# Designing a minibinder against a helix-turn-helix protein

The target is a helix-turn-helix domain-containing protein from the Terrabacteria group.

Target sequence: MKNLNERLREVRKKLHLSQENVSKAIGINRTAIVEIENGRRKVSVDELAKFSELFRIPVDELMNGRANELPAQMFARSFGELDEADQREILNLIEFKKRMKEHTV

Starting binder: MPIYSIEATSWKSGESRTYRGRIVRRIGNNARIRAEDGDRRTTFLAELFAGDPDRPDRPAIFHAIDIESRELATLVVERIQ

The two are predicted to dock like this:
């Protein structure tokens, strides 16, 4: 079972965010984020709420380690395994659906 | 029309590239973002994940598909004009 600091680091990496990206996004000093992730500093309740909001993971799931692979990462893996022709068809469908929604607004 | 700095990090490679670009169309959390860096040009089909690109004091984060490379990416988007 991973500690909270290890989970915060893991989720950040899975979202493909740098520590600087997180620092700018939630207004916590980058050095503090480094120390929190390495377990040298405890995360405060206010700070944890900011991580929770940024990551879109409830505080209790961050603390308890119940978060599974994010849906976007599951999609990315499956999409990447398709050949170029199938990828193109999916992108064309996405474009078509988006244009249809724009016309109904 | 606002100009943004767009740092795109590929989910496949983990490599990042910074573009300048515009949000050329937005409906709710869905956005089409036109981006360029020198001679490289692409369009991202993006969904806002966190923040608000219309607020200049913090970056907004999108998950996107790069139409040209067909790669998924995280975009960190900051308004610069």
């Amino acid at each position: 079972m991973k500690n909270l600091n290890e989970r915060l680091r893991e989720v950040r990496k899975k979202l493909h965010l740098s520590q600087e990206n997180v620092s700018k996004a939630i207004g916590i000093n980058r050095t503090a984020i480094v120390e929190i992730e390495n377990g040298r500093r405890k995360v405060s309740v206010d700070e944890l709420a900011k991580f929770s909001e940024l990551f879109r993971i409830p505080v209790d799931e961050l603390m308890n380690g119940r978060a599974n692979e994010l849906p976007a990462q599951m999609f990315a893996r499956s999409f990447g395994e398709l050949d170029e022709a199938d990828q193109r068809e999916i992108l064309n469908l996405i474009e078509f659906k988006k244009r249809m929604k724009e016309h109904t607004v | 029309m606002p100009i943004y700095s767009i740092e795109a990090t590929s989910w496949k490679s983990g490599e990042s590239r910074t573009y300048r670009g515009r949000i050329v169309r937005r409906i709710g959390n869905n956005a089409r973002i036109r981006a360029e860096d020198g001679d490289r040009r692409t369009t991202f089909l993006a969904e806002l994940f966190a923040g608000d690109p219309d607020r200049p004091d913090r970056p907004a984060i999108f998950h996107a598909i790069d139409i040209e490379s067909r790669e998924l990416a995280t975009l960190v988007v900051e308004r610069i004009q």

The structures and binding effects described here may be plausible, but all are computed rather than measured.

## Around the target's Leu15 and His16

Trial 1 makes two mutations in the binder, Leu48Phe and Thr74Ile. Leu48 grazes target Arg56, while Thr74 hydrogen-bonds to the backbone of target Leu15. The variant ranks worse than the starting design, which remains the baseline. No reliable binding pose emerges. Isoleucine lacks threonine's hydroxyl, so the lost bond is a likely cause, though the larger Phe48 may contribute.

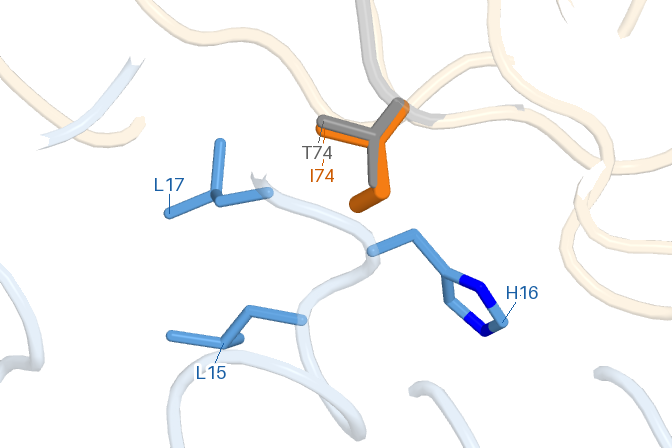
Thr74Ile near target Leu15, His16 and Leu17, with the old side chain in gray, the new one in orange and target residues in blue. Each close-up shows one of several predicted models, with close polar atoms joined by dashes; the text counts only contacts that most of the models share.

Trial 2 pairs Gly14Asn with His63Phe. Gly14 has no stable contact, and His63 only brushes target Leu15 and Ala72. This design ranks far better and becomes the baseline. Asn14 hydrogen-bonds to target His16, and Phe63 rests against target Leu15 and Phe75, greasy partners that probably suit it better than they suit histidine. The binder also shifts, letting its Glu47 hydrogen-bond to target Ser78. Either mutation could drive the gain.

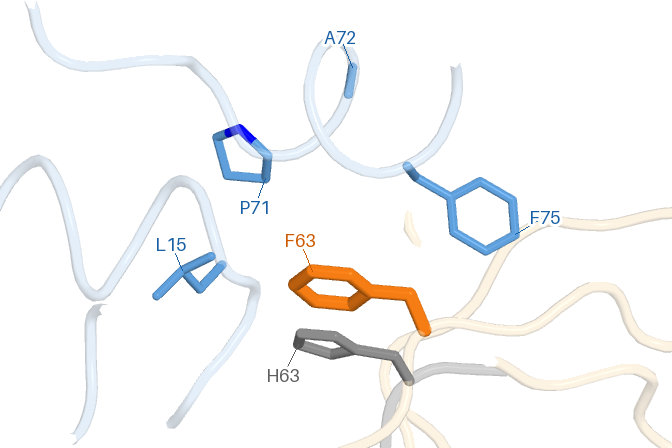
His63Phe among target Leu15, Pro71, Ala72 and Phe75.

## The hydrophobic center and its neighbors

In trial 3, Asn14Arg joins Phe49Leu. Asn14 holds the bond to target His16; Phe49 nestles against target Leu15, Phe55, Arg56 and Met74, with a backbone hydrogen bond to Arg56. The result is expected to be a much weaker binder and has no dependable pose. Leucine may underfill the space the ring occupied, and arginine may be too long to reproduce asparagine's bond.

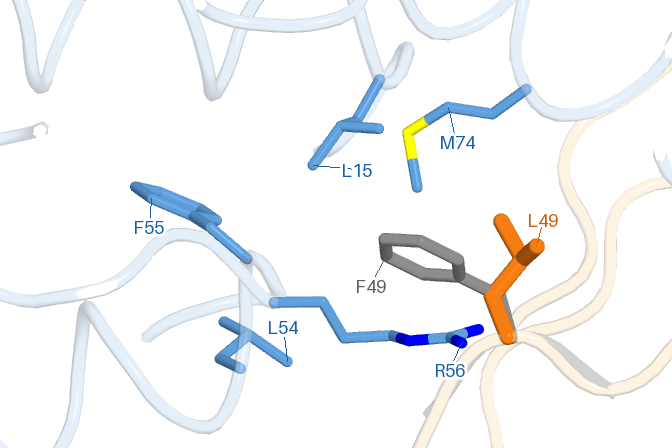
Phe49Leu beside target Leu15, Phe55, Arg56 and Met74.

Trial 4 tests Asp57Glu and Ala64Pro. Asp57 lies in a loop without a lasting target contact, and Ala64 skims target Phe75. Together they are predicted to be strongly deleterious, leaving the binder's placement uncertain. Proline is the likelier culprit: it lacks the backbone NH used in strand pairing and could distort the strand carrying Phe63.

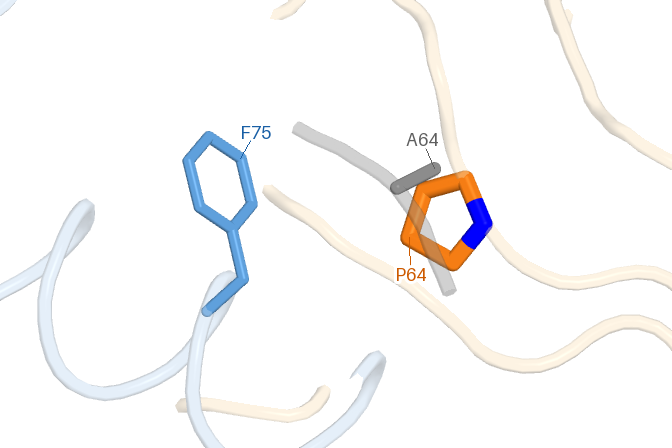
Ala64Pro next to target Phe75.

Trial 5 combines Glu7Ser, at a residue that hydrogen-bonds to target Asn21, with Ala64Gly, again at the light contact with target Phe75. It ranks worse. Neither new residue engages the target. In the shifted pose, binder Trp11 trades target Pro71 for Gln73, Glu47 leaves target Ser78, and Arg25 gains a salt bridge to target Glu102. Serine is probably too short to reach Asn21, and glycine may loosen the strand.

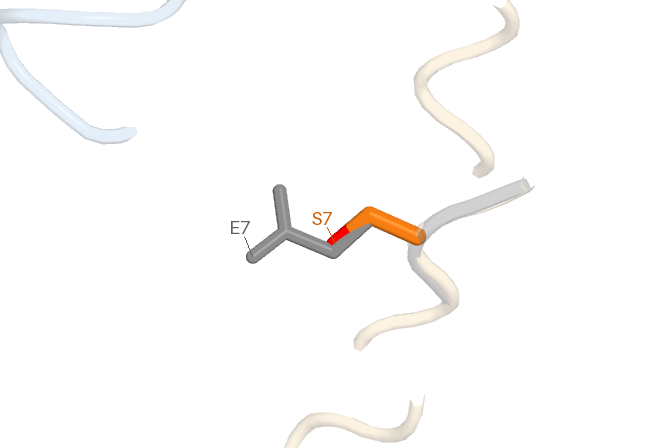
Glu7Ser, with no target residue close enough to be drawn.

Trial 6 brings Ala64His and Ile67Gln. Ala64 still grazes target Phe75, and Ile67 lightly touches target Glu89 and Leu93. The pair is predicted to be neutral, so the baseline stays. Neither replacement finds a steady partner, and a shift separates binder Trp11 from target Pro71 and binder Phe63 from target Phe75. Those contacts appear dispensable, and position 64 seems to have room for a larger side chain.

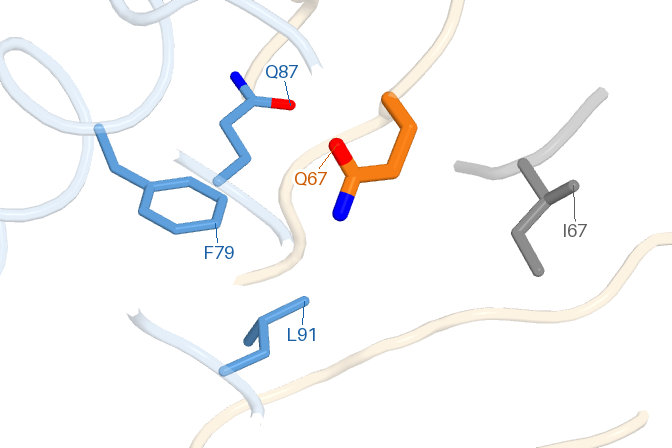
Ile67Gln near target Phe79, Gln87 and Leu91.

Trial 7 introduces Phe49Glu and Glu78Asp. Phe49 fills the patch around target Leu15 and Phe55, while Glu78 forms a salt bridge with target Lys24. A far weaker binder is expected, and no convincing pose is found. Burying a charge among hydrophobic residues is costly, and the shorter aspartate may struggle to reach the lysine. Both substitutions at Phe49 fit a need for its large ring, though neither comes alone.

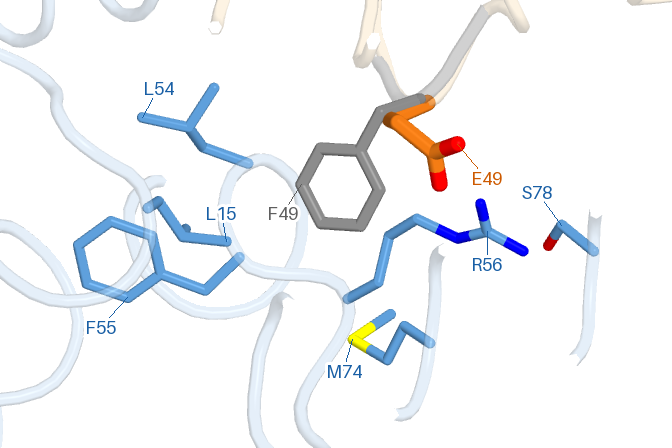
Phe49Glu beside target Leu15, Phe55, Arg56 and Met74.

## The rim, from the target's Asn21 to Leu54

Trial 8 makes Arg32Lys and Ala50Asn. Arg32 has a salt bridge to target Glu89, and Ala50 just reaches target Leu54. The variant ranks better, and both mutations enter the baseline. With the pose adjusted, Asn50 leans on Leu54 and hydrogen-bonds to the backbone of target Glu53 and Leu54. Lys32 loses the bridge and sits near the like-charged target Lys97. Asn50 is therefore the more plausible source of the gain, since its amide can satisfy exposed backbone groups at a helix end.

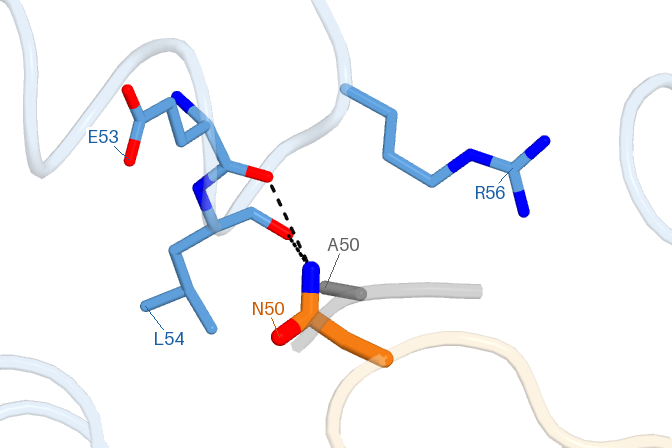
Ala50Asn with target Glu53, Leu54 and Arg56.

In trial 9, the mutations are Glu7Arg and Pro59Phe. Glu7 bonds to target Asn21, and Pro59 lies against target Lys24 and Ala25. This combination ranks far worse and yields no trustworthy pose. Arginine may fail to replace glutamate's hydrogen bond, as serine did, while phenylalanine removes proline's loop constraint and may crowd the target helix.

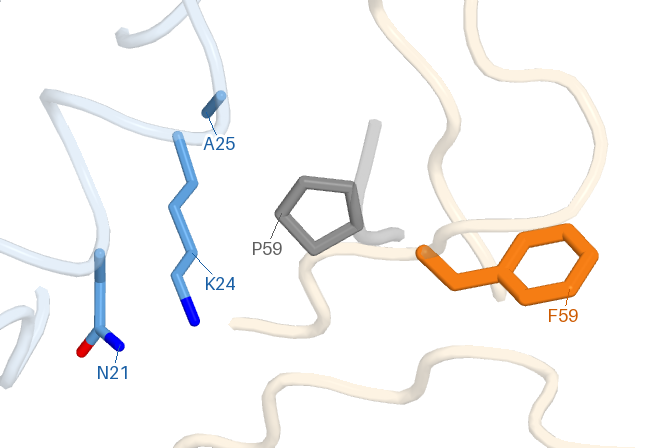
Pro59Phe facing target Asn21, Lys24 and Ala25.

## Peripheral positions and the backbone contacts

Trial 10 tries Asn30Tyr and Leu45Met, at positions with no steady target contact in this baseline. The ranking is essentially unchanged, and neither is kept. In a shifted pose, Tyr30 meets target Leu91 and Ile94, and Met45 meets target Phe79 and Leu91. The pairings look chemically sensible, but extra packing on this surface brings no evident benefit.

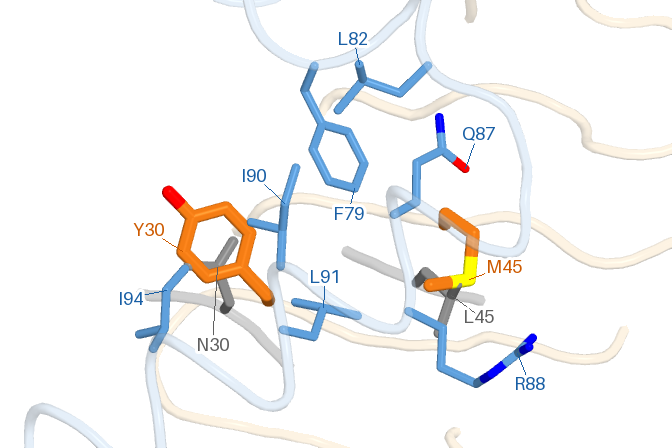
Leu45Met and Asn30Tyr near target Phe79, Leu91 and Ile94.

Trial 11 changes two other residues lacking stable contacts, through Thr42Val and Arg55Ala. The design is expected to be a stronger binder and takes over as the baseline. The pose moves, yet neither new residue engages the target, so the contacts do not explain the gain. Valine's preference for strands might help the binder's own fold.

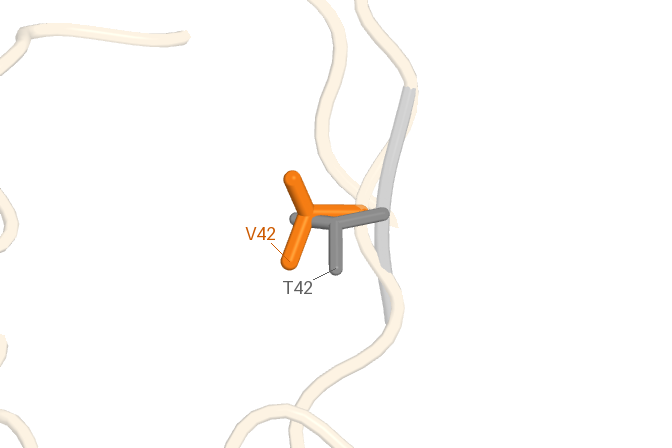
Thr42Val, with no target residue near enough to be shown.

Trial 12 applies Asn50Met and Thr74Phe. Asn50 bonds to the backbone of target Glu53 and Leu54, and Thr74 to that of target Leu15. The prediction is strongly deleterious, with no well-defined pose. Neither replacement side chain can make those hydrogen bonds, and both add bulk. As with Thr74Ile, the result suggests that hydrophobic packing is a poor substitute for a polar group facing the target's backbone.

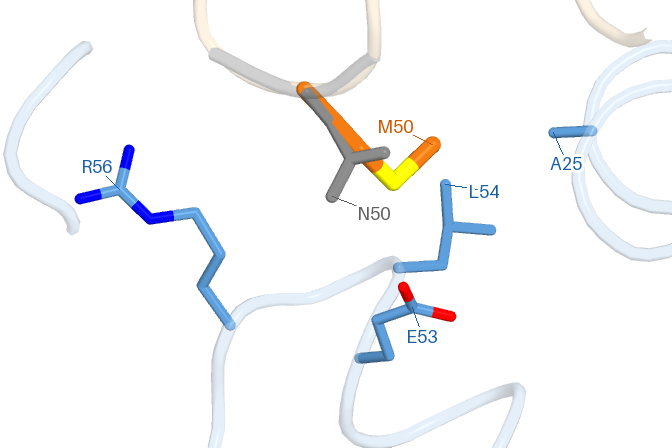
Asn50Met near target Glu53, Leu54 and Arg56.

## Along the target's C-terminal helices

Trial 13 pairs Lys32Ala with Ile67His; by now, neither original residue holds a steady contact. The variant ranks about level with the baseline, which stays. Ala32 brushes target Leu91 and Ile94, while His67 lies against target Gln87, Arg88 and Leu91. Again, added contact around Leu91 seems to count for little.

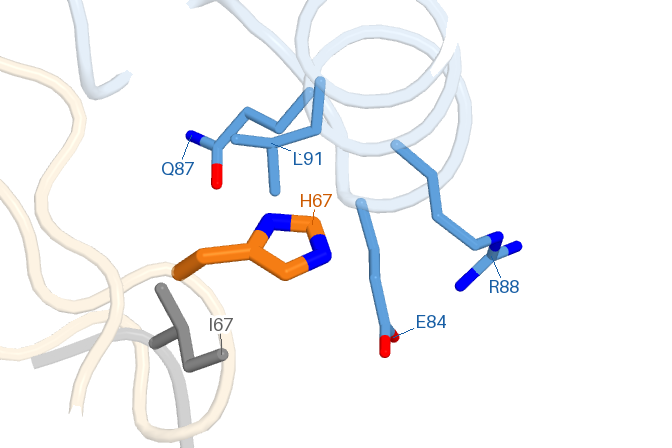
Ile67His alongside target Glu84, Gln87, Arg88 and Leu91.

Trial 14 tests Glu68Asp and Leu72Phe. Glu68 has no regular partner, and Leu72 rests on target Ala76. The effect is predicted to be neutral, so neither is adopted. Asp68 remains unengaged, while Phe72 spreads across target Phe75, Ala76, Phe79 and Gly80 as the pose shifts. The ring fits, but leucine may already supply the packing that matters here.

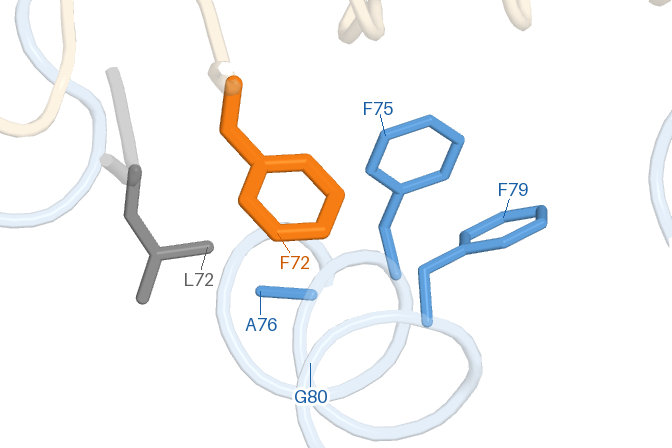
Leu72Phe against target Phe75, Ala76, Phe79 and Gly80.

Trial 15 alters charge with Lys32Glu and Glu68Gln, both at residues without consistent target contacts. The ranking hardly moves, and the baseline holds. The replacements find no partners either. Tolerance of both alanine and glutamate at position 32 suggests that its lysine contributes little.

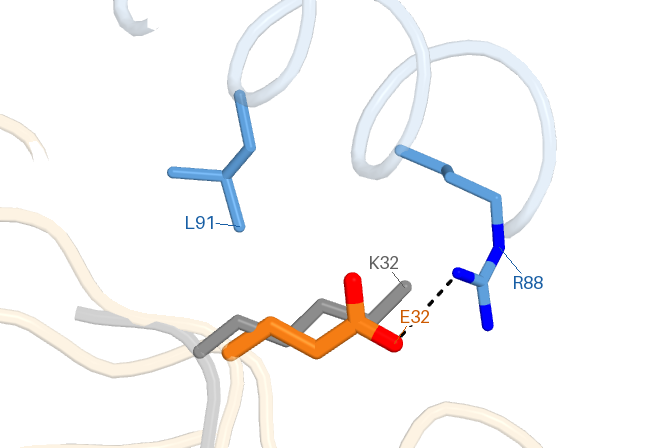
Lys32Glu in the vicinity of target Arg88 and Leu91.

## Facing the target's Leu17 to Ala25

Trial 16 combines Arg58Ile and Val76Gln. Arg58 lies against target Ala25, and Val76 against target Asn21. A much weaker binder is predicted, and its position cannot be modelled reliably. Glutamine may be too long for valine's snug site, and branched isoleucine may not follow arginine's flexible path along the helix.

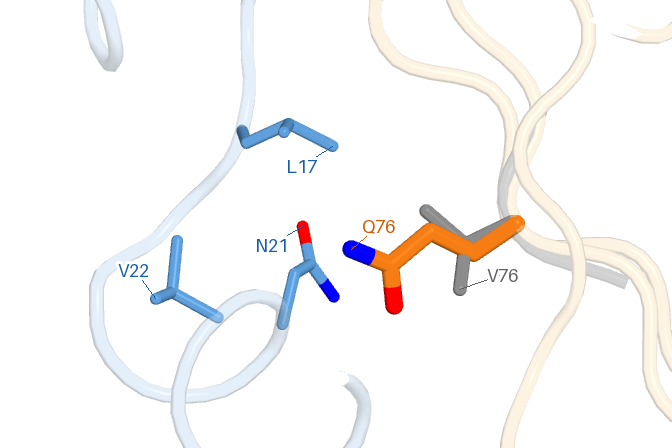
Val76Gln near target Leu17, Asn21 and Val22.

Trial 17 makes Glu47Pro and Ile61Leu. Glu47 now rests on target Phe75, and Ile61 on target Leu17. The pair ranks worse. Pro47 touches target Ser78 instead, and Leu61 keeps Leu17 while adding target Leu54, but the shifted pose pulls binder Trp11 off target Ala76. Proline may again disturb a strand, here the one bearing Phe49 and Asn50.

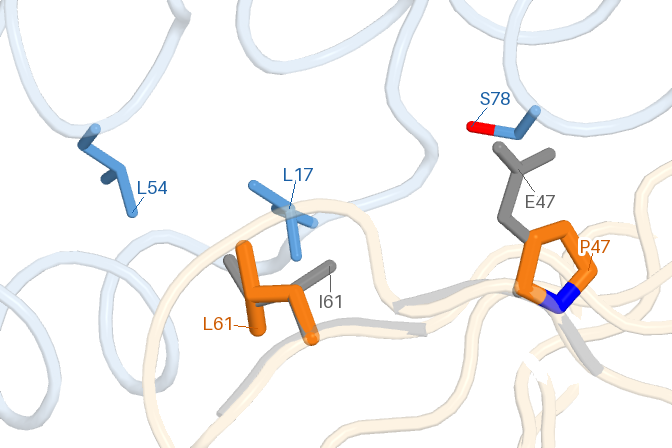
Ile61Leu and Glu47Pro with target Leu17, Leu54 and Ser78.

Trial 18 brings Arg58His and Arg70Leu. Arg58 contacts target Ala25, while Arg70 skims target Glu84 and Gln87. These mutations are predicted to be strongly deleterious. The binder repositions, with His58 hydrogen-bonding to the backbone of target Lys24 and Ala25, and Leu70 meeting target Leu93. The new contacts do not explain the drop. Both variants lacking Arg58 rank far worse, hinting that it matters, although each carries a second mutation.

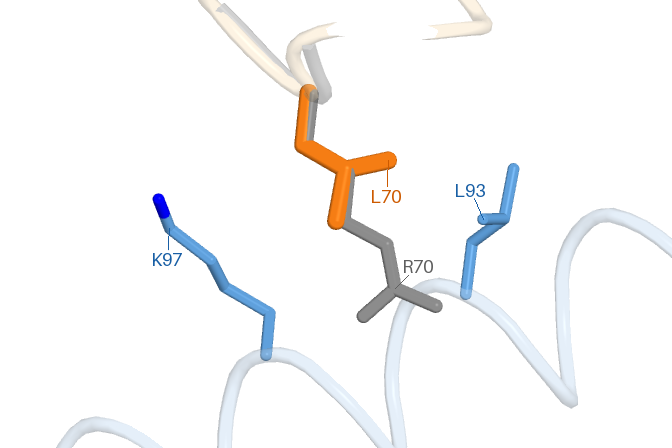
Arg70Leu near target Leu93 and Lys97.

## What this target wants

The best design is the baseline from trial 11, carrying Gly14Asn, Arg32Lys, Thr42Val, Ala50Asn, Arg55Ala and His63Phe. It ranks far better than the start and has a confidently predicted interface.

Final binder: MPIYSIEATSWKSNESRTYRGRIVRRIGNNAKIRAEDGDRRVTFLAELFNGDPDAPDRPAIFFAIDIESRELATLVVERIQ

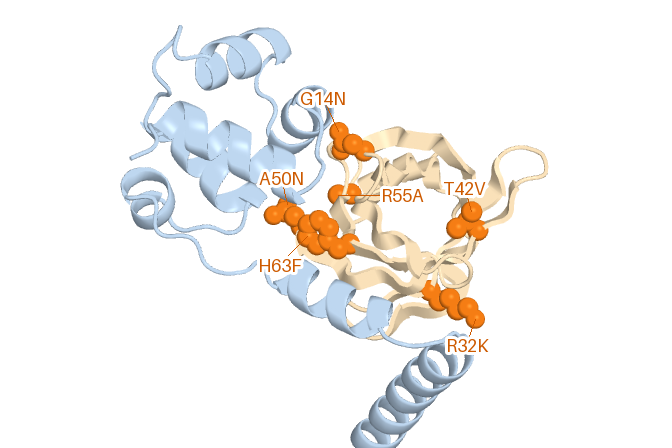
The final complex, with the target in pale blue, the binder in pale orange and side chains that differ from the start as orange spheres.

The predictions favor a hydrophobic center built around target Leu15. On the binder, that means aromatic rings at Phe49 and Phe63, with Ile61 covering target Leu17 and Trp11 and Leu72 covering target Ala76.

Around that center, they favor polar side chains of the right reach: binder Asn14 for target His16, Thr74 for the Leu15 backbone, Asn50 for the Glu53 and Leu54 backbone, Glu7 for Asn21 and Glu78 for Lys24. Binder Arg58, Pro59 and Val76 appear worth keeping against the helix spanning target Asn21 to Ala25. Because the mutations come in pairs, each individual preference is an inference.

The predictions disfavor shrinking or charging Phe49, replacing backbone-binding polar groups with hydrophobic ones, and putting proline or glycine at the strand positions where they were tried. Binder positions 30, 32, 45, 67 and 68 look tolerant, but extra packing near target Leu91 brings no predicted gain in binding.